# A nanobody against the ribonuclease VapC

The target is the ribonuclease VapC from Actinomyces, possibly a single domain of it: MIYYVDTSFLLLALLDQEGRAEAERVLQEGADEEALVSSALLEVELKQVASRAGLPGPAIDNALAEVELFSVDMVLREAGIVPGPIKTLDAVHVATAMALDSPLAPVAVLTHDRQMAACVRRCGLEVVDVAGNH

The starting binder is a nanobody of 121 residues: QVQLQESGGGLVQAGGSLRLSCAASRSILILPIVNWYRQPPGMQRELVATISVFGGTNYADSVKGRFTISRDRARNTVYLQMNSLKPEDTGVYYCNAIRQFGSSGPPRSYWGQGTQVTVSS

A model of the two together, with the target as the first chain:
Amino acid sequence: MIYYVDTSFLLLALLDQEGRAEAERVLQEGADEEALVSSALLEVELKQVASRAGLPGPAIDNALAEVELFSVDMVLREAGIVPGPIKTLDAVHVATAMALDSPLAPVAVLTHDRQMAACVRRCGLEVVDVAGNH
Amino acid sequence: QVQLQESGGGLVQAGGSLRLSCAASRSILILPIVNWYRQPPGMQRELVATISVFGGTNYADSVKGRFTISRDRARNTVYLQMNSLKPEDTGVYYCNAIRQFGSSGPPRSYWGQGTQVTVSS
Repeated sequence: MIYYVDTSFLLLALLDQEGRAEAERVLQEGADEEALVSSALLEVELKQVASRAGLPGPAIDNALAEVELFSVDMVLREAGIVPGPIKTLDAVHVATAMALDSPLAPVAVLTHDRQMAACVRRCGLEVVDVAGNH
Repeated sequence: QVQLQESGGGLVQAGGSLRLSCAASRSILILPIVNWYRQPPGMQRELVATISVFGGTNYADSVKGRFTISRDRARNTVYLQMNSLKPEDTGVYYCNAIRQFGSSGPPRSYWGQGTQVTVSS
């Protein structure tokens, strides 16, 4: 199983939010298998959040150190045809996850964003989230 | 610990064909950027062909039109089809994968042990 992580899921662990322990467990499982992946776009998104949220640079670097990053330019055409509704940057994530998916190594998308999760399911990929509100 | 395994090398007459395979060990679930290198006898290792994760390819001028790099994602395997082989193609062929973890560290580079290709005249 390959775990494709987006910014929303990483922030659960980085910002001490509800579900942090479960998010850290899933992230650690993916990292231990060298199966934690994302788009290079993830770095940009995390750095922008760090600037706004006061997260220290080393925390961002540590979070990214176990994530294998894939180029945006290789999926730009595919991102444009991801079925909506979806935000432009999230379409890049979905297109990258779809491009990595295979029968040998299926992709599960780790997201806490409901619009992203819905789009991922429309594209036939598995979604993994942590329990939010009860 | 071998993380990539080449196969398909051997002895072949000039004008013949061989198909090399590069299979990842169990610890590499995706082969993102894969290179084929070769090392002729007594010479430095040289790049032969490259394939990206999504299928973009590049070739050394010396092999264009004769060699084809391809990917089977269902088997997590990369192939080098070598046609119209020449004695100059003799050497040890190495598979190399490049994986980028994080943005600021060096890329992780993985090599196979090599497979011998010998082209007799």

Numbering runs sequentially along each chain, not by an antibody scheme. Every structure here, and every change in binding, is a computer's prediction rather than a measurement.

The site has two characters. Target Ile2, Phe70, Met74 and Leu100 offer a hydrophobic surface to the binder's CDR1 and CDR2 loops. Beside it, CDR3 hydrogen-bonds to the target backbone at Leu64, Val67 and Leu69, among the acidic Glu34, Glu43, Glu66 and Glu68. Each mutant is made from, and compared with, the best design so far, called the template.

## CDR1 and the CDR3 backbone

How would P32S+F101Y change the interaction with the target? It is predicted to weaken it greatly, leaving no reliable pose. In the template, binder Pro32 grazes target Glu68 and Phe70, while binder Phe101 rests against target Glu66 and Glu68. Serine may loosen CDR1, or tyrosine's hydroxyl may fit poorly, but the two edits cannot be judged separately.

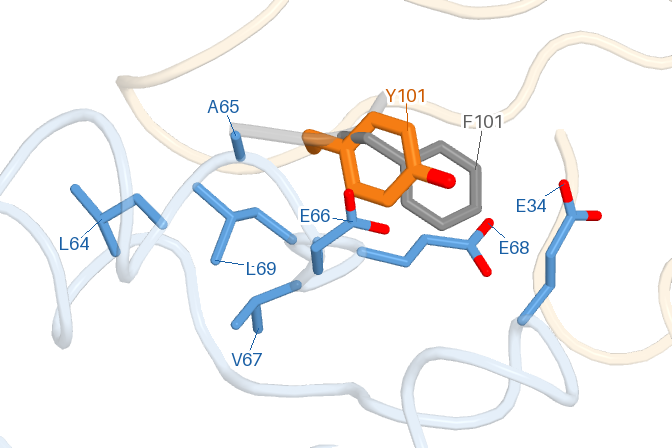
F101Y laid onto the template's pose near target Glu66 and Glu68, with the old side chain gray, the new one orange and target residues blue. Throughout, dashed lines are the polar contacts of just the one model drawn; some don't hold up in repeat predictions, and the text doesn't count them.

Is L29Y+G102D+Y110R a favourable change? No, it is predicted to be very unfavourable, and the model cannot place the binder with confidence. In the template, binder Leu29 touches target Ile2, and binder Tyr110 only brushes target Glu34. Binder Gly102 makes backbone hydrogen bonds with target Leu64 and Val67. Aspartate there adds bulk and negative charge beside an acidic surface, making it a plausible culprit among the three.

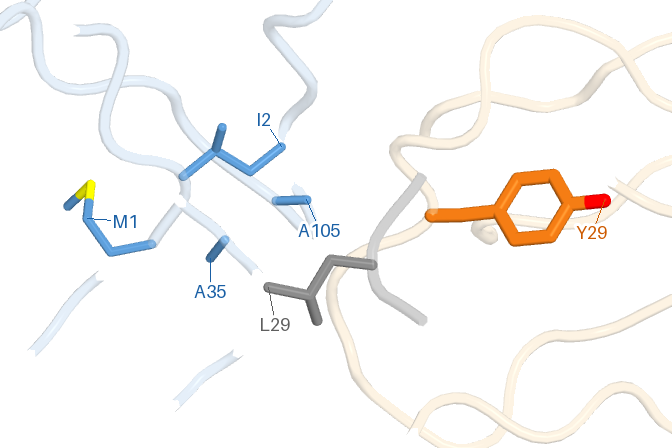
L29Y beside target Met1, Ile2 and Ala35.

Would you class I30S+Q100D+G102S as enhancing, neutral or detrimental? Strongly detrimental, by prediction, with no dependable pose. The edits remove the binder's Ile30 side chain from target Ile2 and Leu100, and alter both Gly102 and Gln100, whose backbone pairs with target Leu69. Backbone bonds can survive a substitution in principle, but only if the loop keeps its shape.

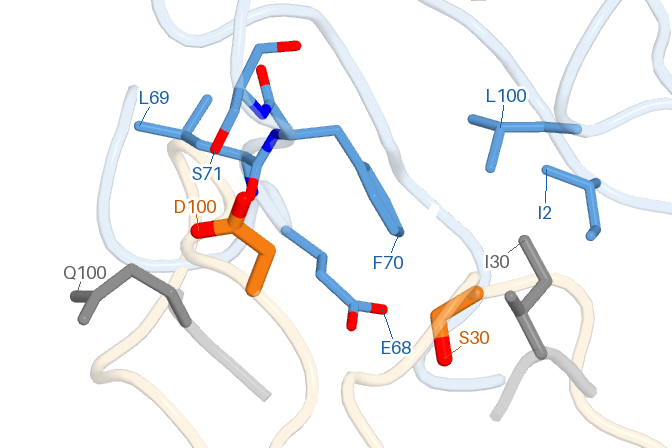
Q100D and I30S laid onto the template's pose, with target Ile2, Glu68, Leu69 and Leu100.

Does L29G+S103D+Y110L make the binder less sticky? Yes, far less in the model, which finds no convincing arrangement. Glycine removes the side chain that meets target Ile2, and leucine replaces the lightly engaged binder Tyr110. Binder Ser103 hydrogen-bonds to target Glu43 in the template, so aspartate there would probably set two negative charges against each other. The starting design remains the template.

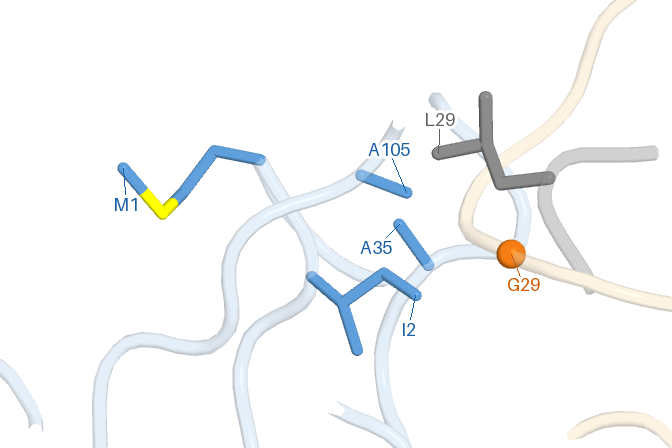
L29G laid onto the template's pose near target Met1 and Ile2.

## CDR2 and the hydrophobic patch

With V53Y, would you expect a stronger or weaker binder? Neither; predicted binding is comparable. Binder Val53 lies against target Phe70 and Met74. Tyrosine keeps Phe70, reaches target Leu100 and hydrogen-bonds to the backbone of target Ala99. Meanwhile the binder's framework Arg73 loses its hold on Leu100, and its Asn76 leaves target Leu104. Gains and losses seem to cancel, and the template stays.

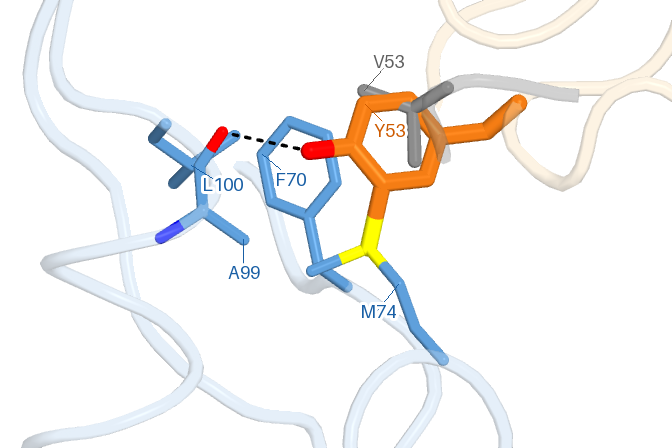
V53Y among target Phe70, Met74, Ala99 and Leu100.

How would I28N+V53Y+F54V change the interaction? It is predicted to strengthen it. In CDR1, where binder Ile28 has no steady contact, asparagine lightly touches the target's N-terminus and Glu33, and binder Arg26 gains a hydrogen bond to the Glu33 backbone. Binder Tyr53 meets target Met74, Leu100 and the Ala99 backbone. Binder Val54 keeps only Met74 from phenylalanine's broader footprint.

Since V53Y alone is neutral, the gain appears to need at least one companion edit; perhaps the smaller residue 54 makes room for tyrosine. All three pass into the new template.

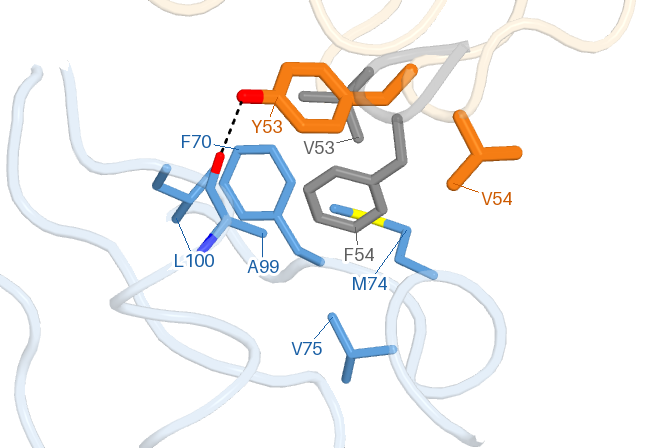
F54V and V53Y beside target Met74, Val75, Ala99 and Leu100.

## The flanks and tip of the loops

Is I30L+R108W favourable for binding? No, the prediction is much worse, with no trustworthy pose. In this template, binder Ile30 nestles against target Ile2, Phe70 and Leu100. Binder Arg108 forms a salt bridge with target Glu66 and a hydrogen bond to the target's Ala65 backbone. Leucine changes the branching and tryptophan removes the charge; either could matter.

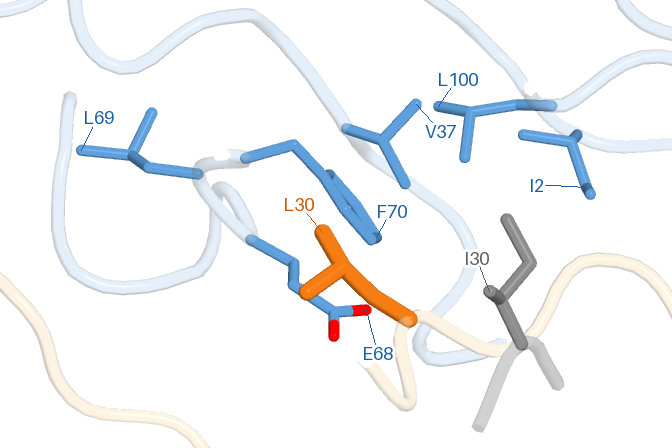
I30L laid onto the template's pose among target Ile2, Phe70 and Leu100.

How would you classify S27A+S104G? As enhancing, according to the model. Binder Ser27 only skims target Leu104, whereas alanine settles against it, a sensible pairing of nonpolar groups. At binder position 104, glycine gives up most of serine's contact with target Asp61, but may let CDR3 turn more easily. Binder Asn28 now hydrogen-bonds to the target's Met1 backbone, and binder Tyr110 to target Glu34. Neither edit is tested alone, and both join the template.

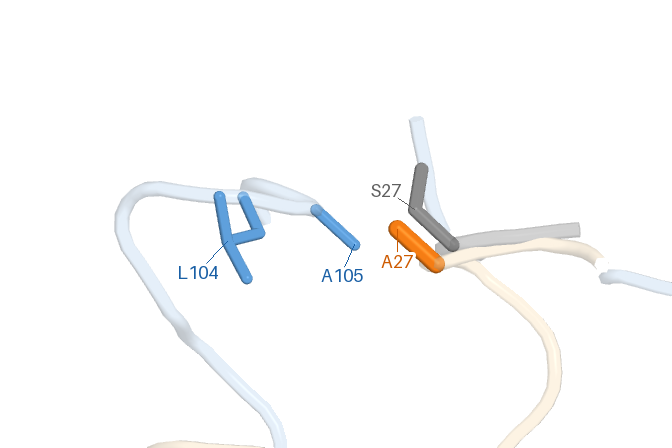
S27A next to target Leu104 and Ala105.

Does R26L+Q100T+G102V reduce stickiness? Yes, the predicted loss is large, and no pose is credible. Leucine cannot reproduce the side-chain hydrogen bonding of binder Arg26, which contacts the target's Glu33 backbone. The other edits put β-branched residues at both CDR3 positions that pair backbone to backbone with the target, possibly distorting that stretch.

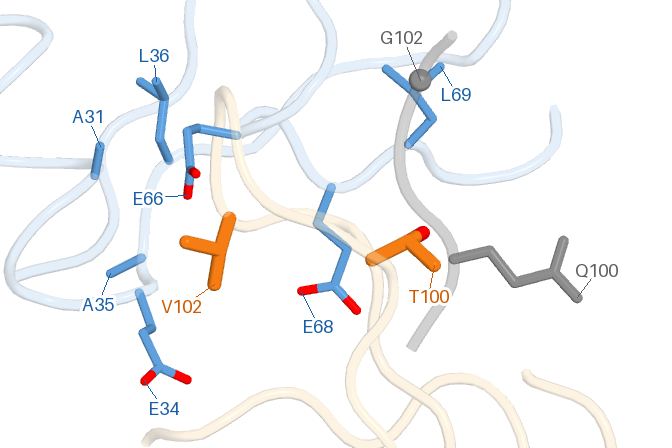
Q100T and G102V laid onto the template's pose near target Glu66, Glu68 and Leu69.

Would P32V+V54Y+R108K give a stronger or weaker binder? A much weaker one is predicted, in a shifted pose. Binder Val32 sits more firmly on target Phe70 than proline does, and binder Tyr54 trades target Met74 for a hydrogen bond to target Asp73. But binder Lys108, though still positive, loses arginine's salt bridge to target Glu66, and binder Ala27 and Asn28 let go of target Leu104 and Met1. The new contacts evidently do not compensate.

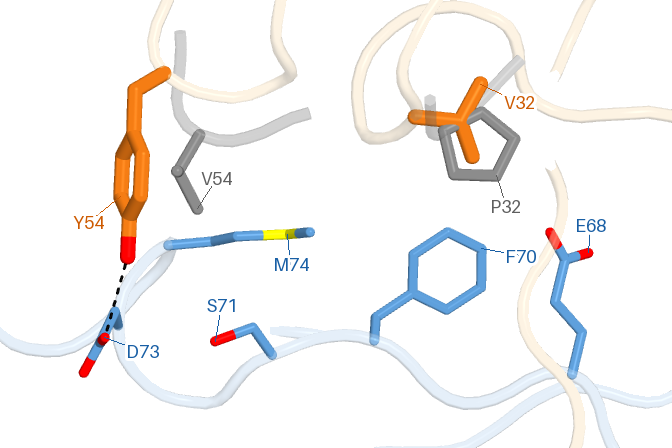
V54Y and P32V with target Phe70, Asp73 and Met74.

What would G102T+S103F do to the interaction? It is expected to weaken it sharply, leaving the pose uncertain. In the template, binder Gly102 bonds to the target backbone, and binder Ser103 to target Glu43 and Lys47. Threonine may crowd the first position, while phenylalanine brings a large ring with no hydroxyl into a charged spot.

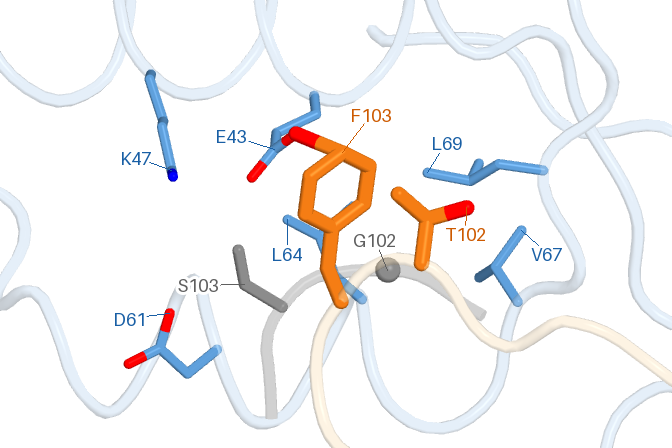
S103F and G102T near target Glu43, Lys47, Leu64 and Val67.

## Around the target's acidic residues

Is I30T a favourable edit? Yes, it is predicted to improve binding. Binder Ile30 touches target Ile2, Phe70 and Leu100. Threonine keeps only Phe70 of these, but adds a hydrogen bond to target Glu68. Binder Arg26 and Arg108 also gain salt bridges to target Glu34.

Threonine probably suits this border between hydrophobic and acidic surfaces because it combines isoleucine's β-branching with a hydroxyl. Serine and leucine each lack one of those features, although both were tried only alongside other edits. This mutant becomes the template.

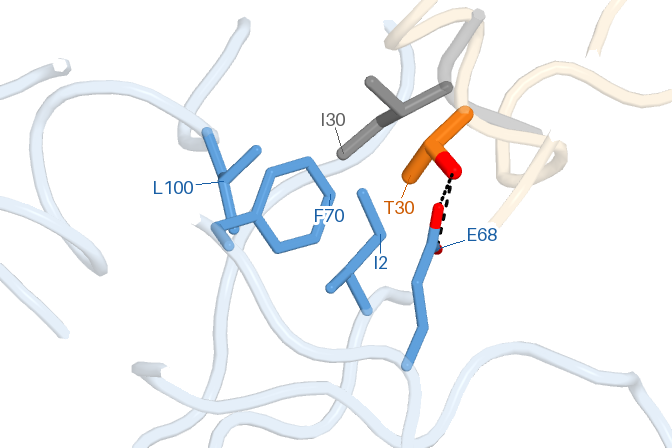
I30T with target Ile2, Glu68, Phe70 and Leu100.

Is F101P enhancing, neutral or detrimental? It is computed to be highly detrimental. Binder Phe101 spreads across target Ala65, Glu66, Val67 and Glu68, whereas proline reaches only Ala65. Proline also constrains the backbone between two hydrogen-bonding residues. Both effects may contribute, and size alone may not suffice, since the earlier mutant containing Tyr101 also fares badly.

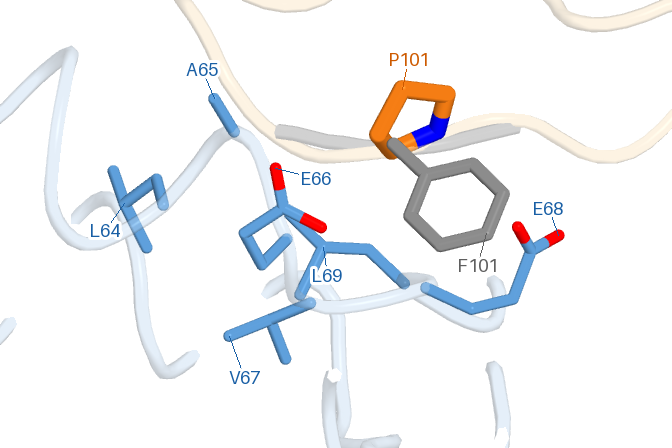
F101P along the target stretch from Leu64 to Leu69.

With P32F+S103R+Y110M, is the binder less sticky? Yes, far less by prediction, and the model settles on no firm pose. Phenylalanine adds bulk where binder Pro32 scarcely meets the target. Methionine cannot make binder Tyr110's hydroxyl bond to target Glu34. Arginine might seem suited to target Glu43 and Asp61, which binder Ser103 contacts, but it is much longer and target Lys47 is close by.

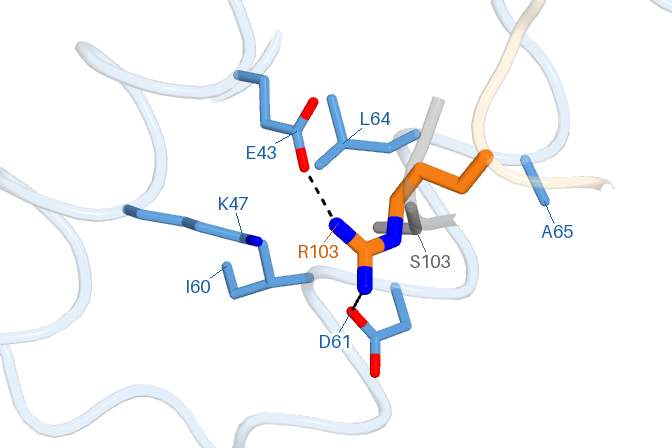
S103R near target Glu43, Lys47 and Asp61.

Would you call the R26H mutant stronger or weaker? Weaker, in the model. Binder Arg26 hydrogen-bonds to the target's Glu33 backbone and forms a salt bridge with target Glu34. Histidine, shorter and mostly uncharged, holds no steady contact. Binder Asn28 also loses its bond to Glu33, and binder Arg108 its bridge to Glu34, suggesting that these contacts support one another.

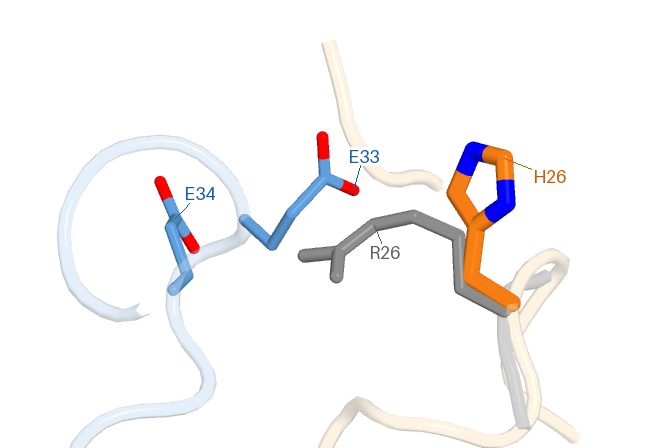
R26H beside target Glu33 and Glu34.

How would S103T alter the interaction? It likely wouldn't, as predicted binding is about the same. Like binder Ser103, threonine bonds through its backbone to target Glu43, while its hydroxyl exchanges target Asp61 for Glu43 and Lys47. A small hydroxyl-bearing residue seems to serve either way. The template keeps serine.

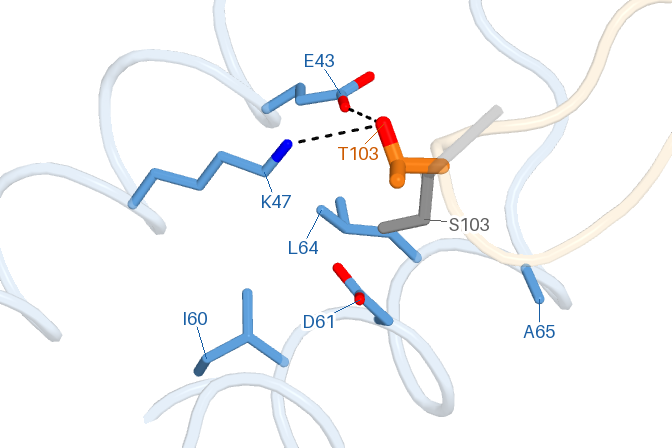
S103T among target Glu43, Lys47 and Asp61.

Is R108Y favourable for binding? No, it is predicted to be strongly unfavourable. Binder Arg108 links target Glu34, through a salt bridge, with the target's Ala65 backbone. Tyrosine keeps neither contact, and hydrogen bonds from binder Asn28 and Ser103 disappear too. Given that lysine also loses contact in its mutant, arginine's reach and forked hydrogen-bonding group may matter as well as its charge.

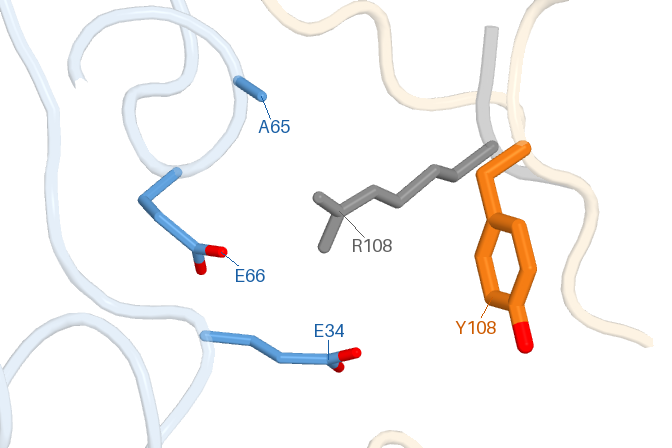
R108Y with target Glu34, Ala65 and Glu66.

## The whole interface

The best design carries S27A+I28N+I30T+V53Y+F54V+S104G. It is predicted to bind far better than the start, with a confidently modelled interface: QVQLQESGGGLVQAGGSLRLSCAASRANLTLPIVNWYRQPPGMQRELVATISYVGGTNYADSVKGRFTISRDRARNTVYLQMNSLKPEDTGVYYCNAIRQFGSGGPPRSYWGQGTQVTVSS

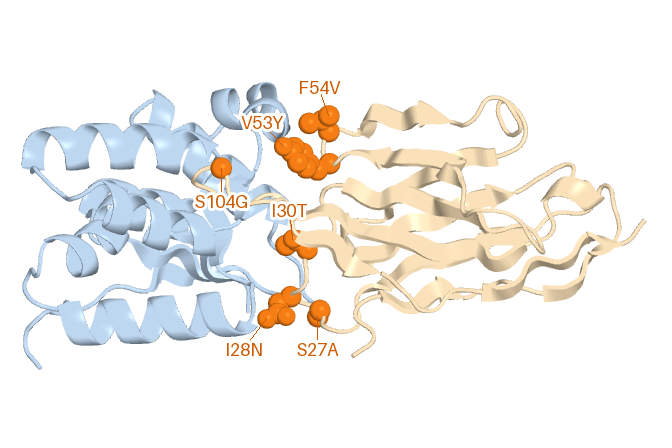
The final complex, with the target pale blue, the binder pale orange and side chains that differ from the start as orange spheres.

The predictions favor a CDR3 that lies along target residues 64 to 69, with binder Gln100 and Gly102 pairing backbones and Phe101 covering the stretch between. Every mutant replacing Gly102 fares badly, though each carries other edits. Binder position 103 accepts serine or threonine; bulky or charged residues there appear only in much weaker predicted binders.

Against the acidic surface, the predictions favor arginine at binder positions 26 and 108, both reaching target Glu34, and threonine at 30, bridging target Glu68 and Phe70. Binder Arg99 and Tyr110 add further bonds in this region. At the margins, binder Ala27 meets target Leu104, Asn28 bonds to target Met1 and Glu33, and Tyr53 and Val54 cover target Met74, though these edits improve the prediction only in combinations.

The changes to avoid, on these predictions, are replacing Arg26 or Arg108, putting proline at 101, and adding bulk or negative charge at the tip of CDR3.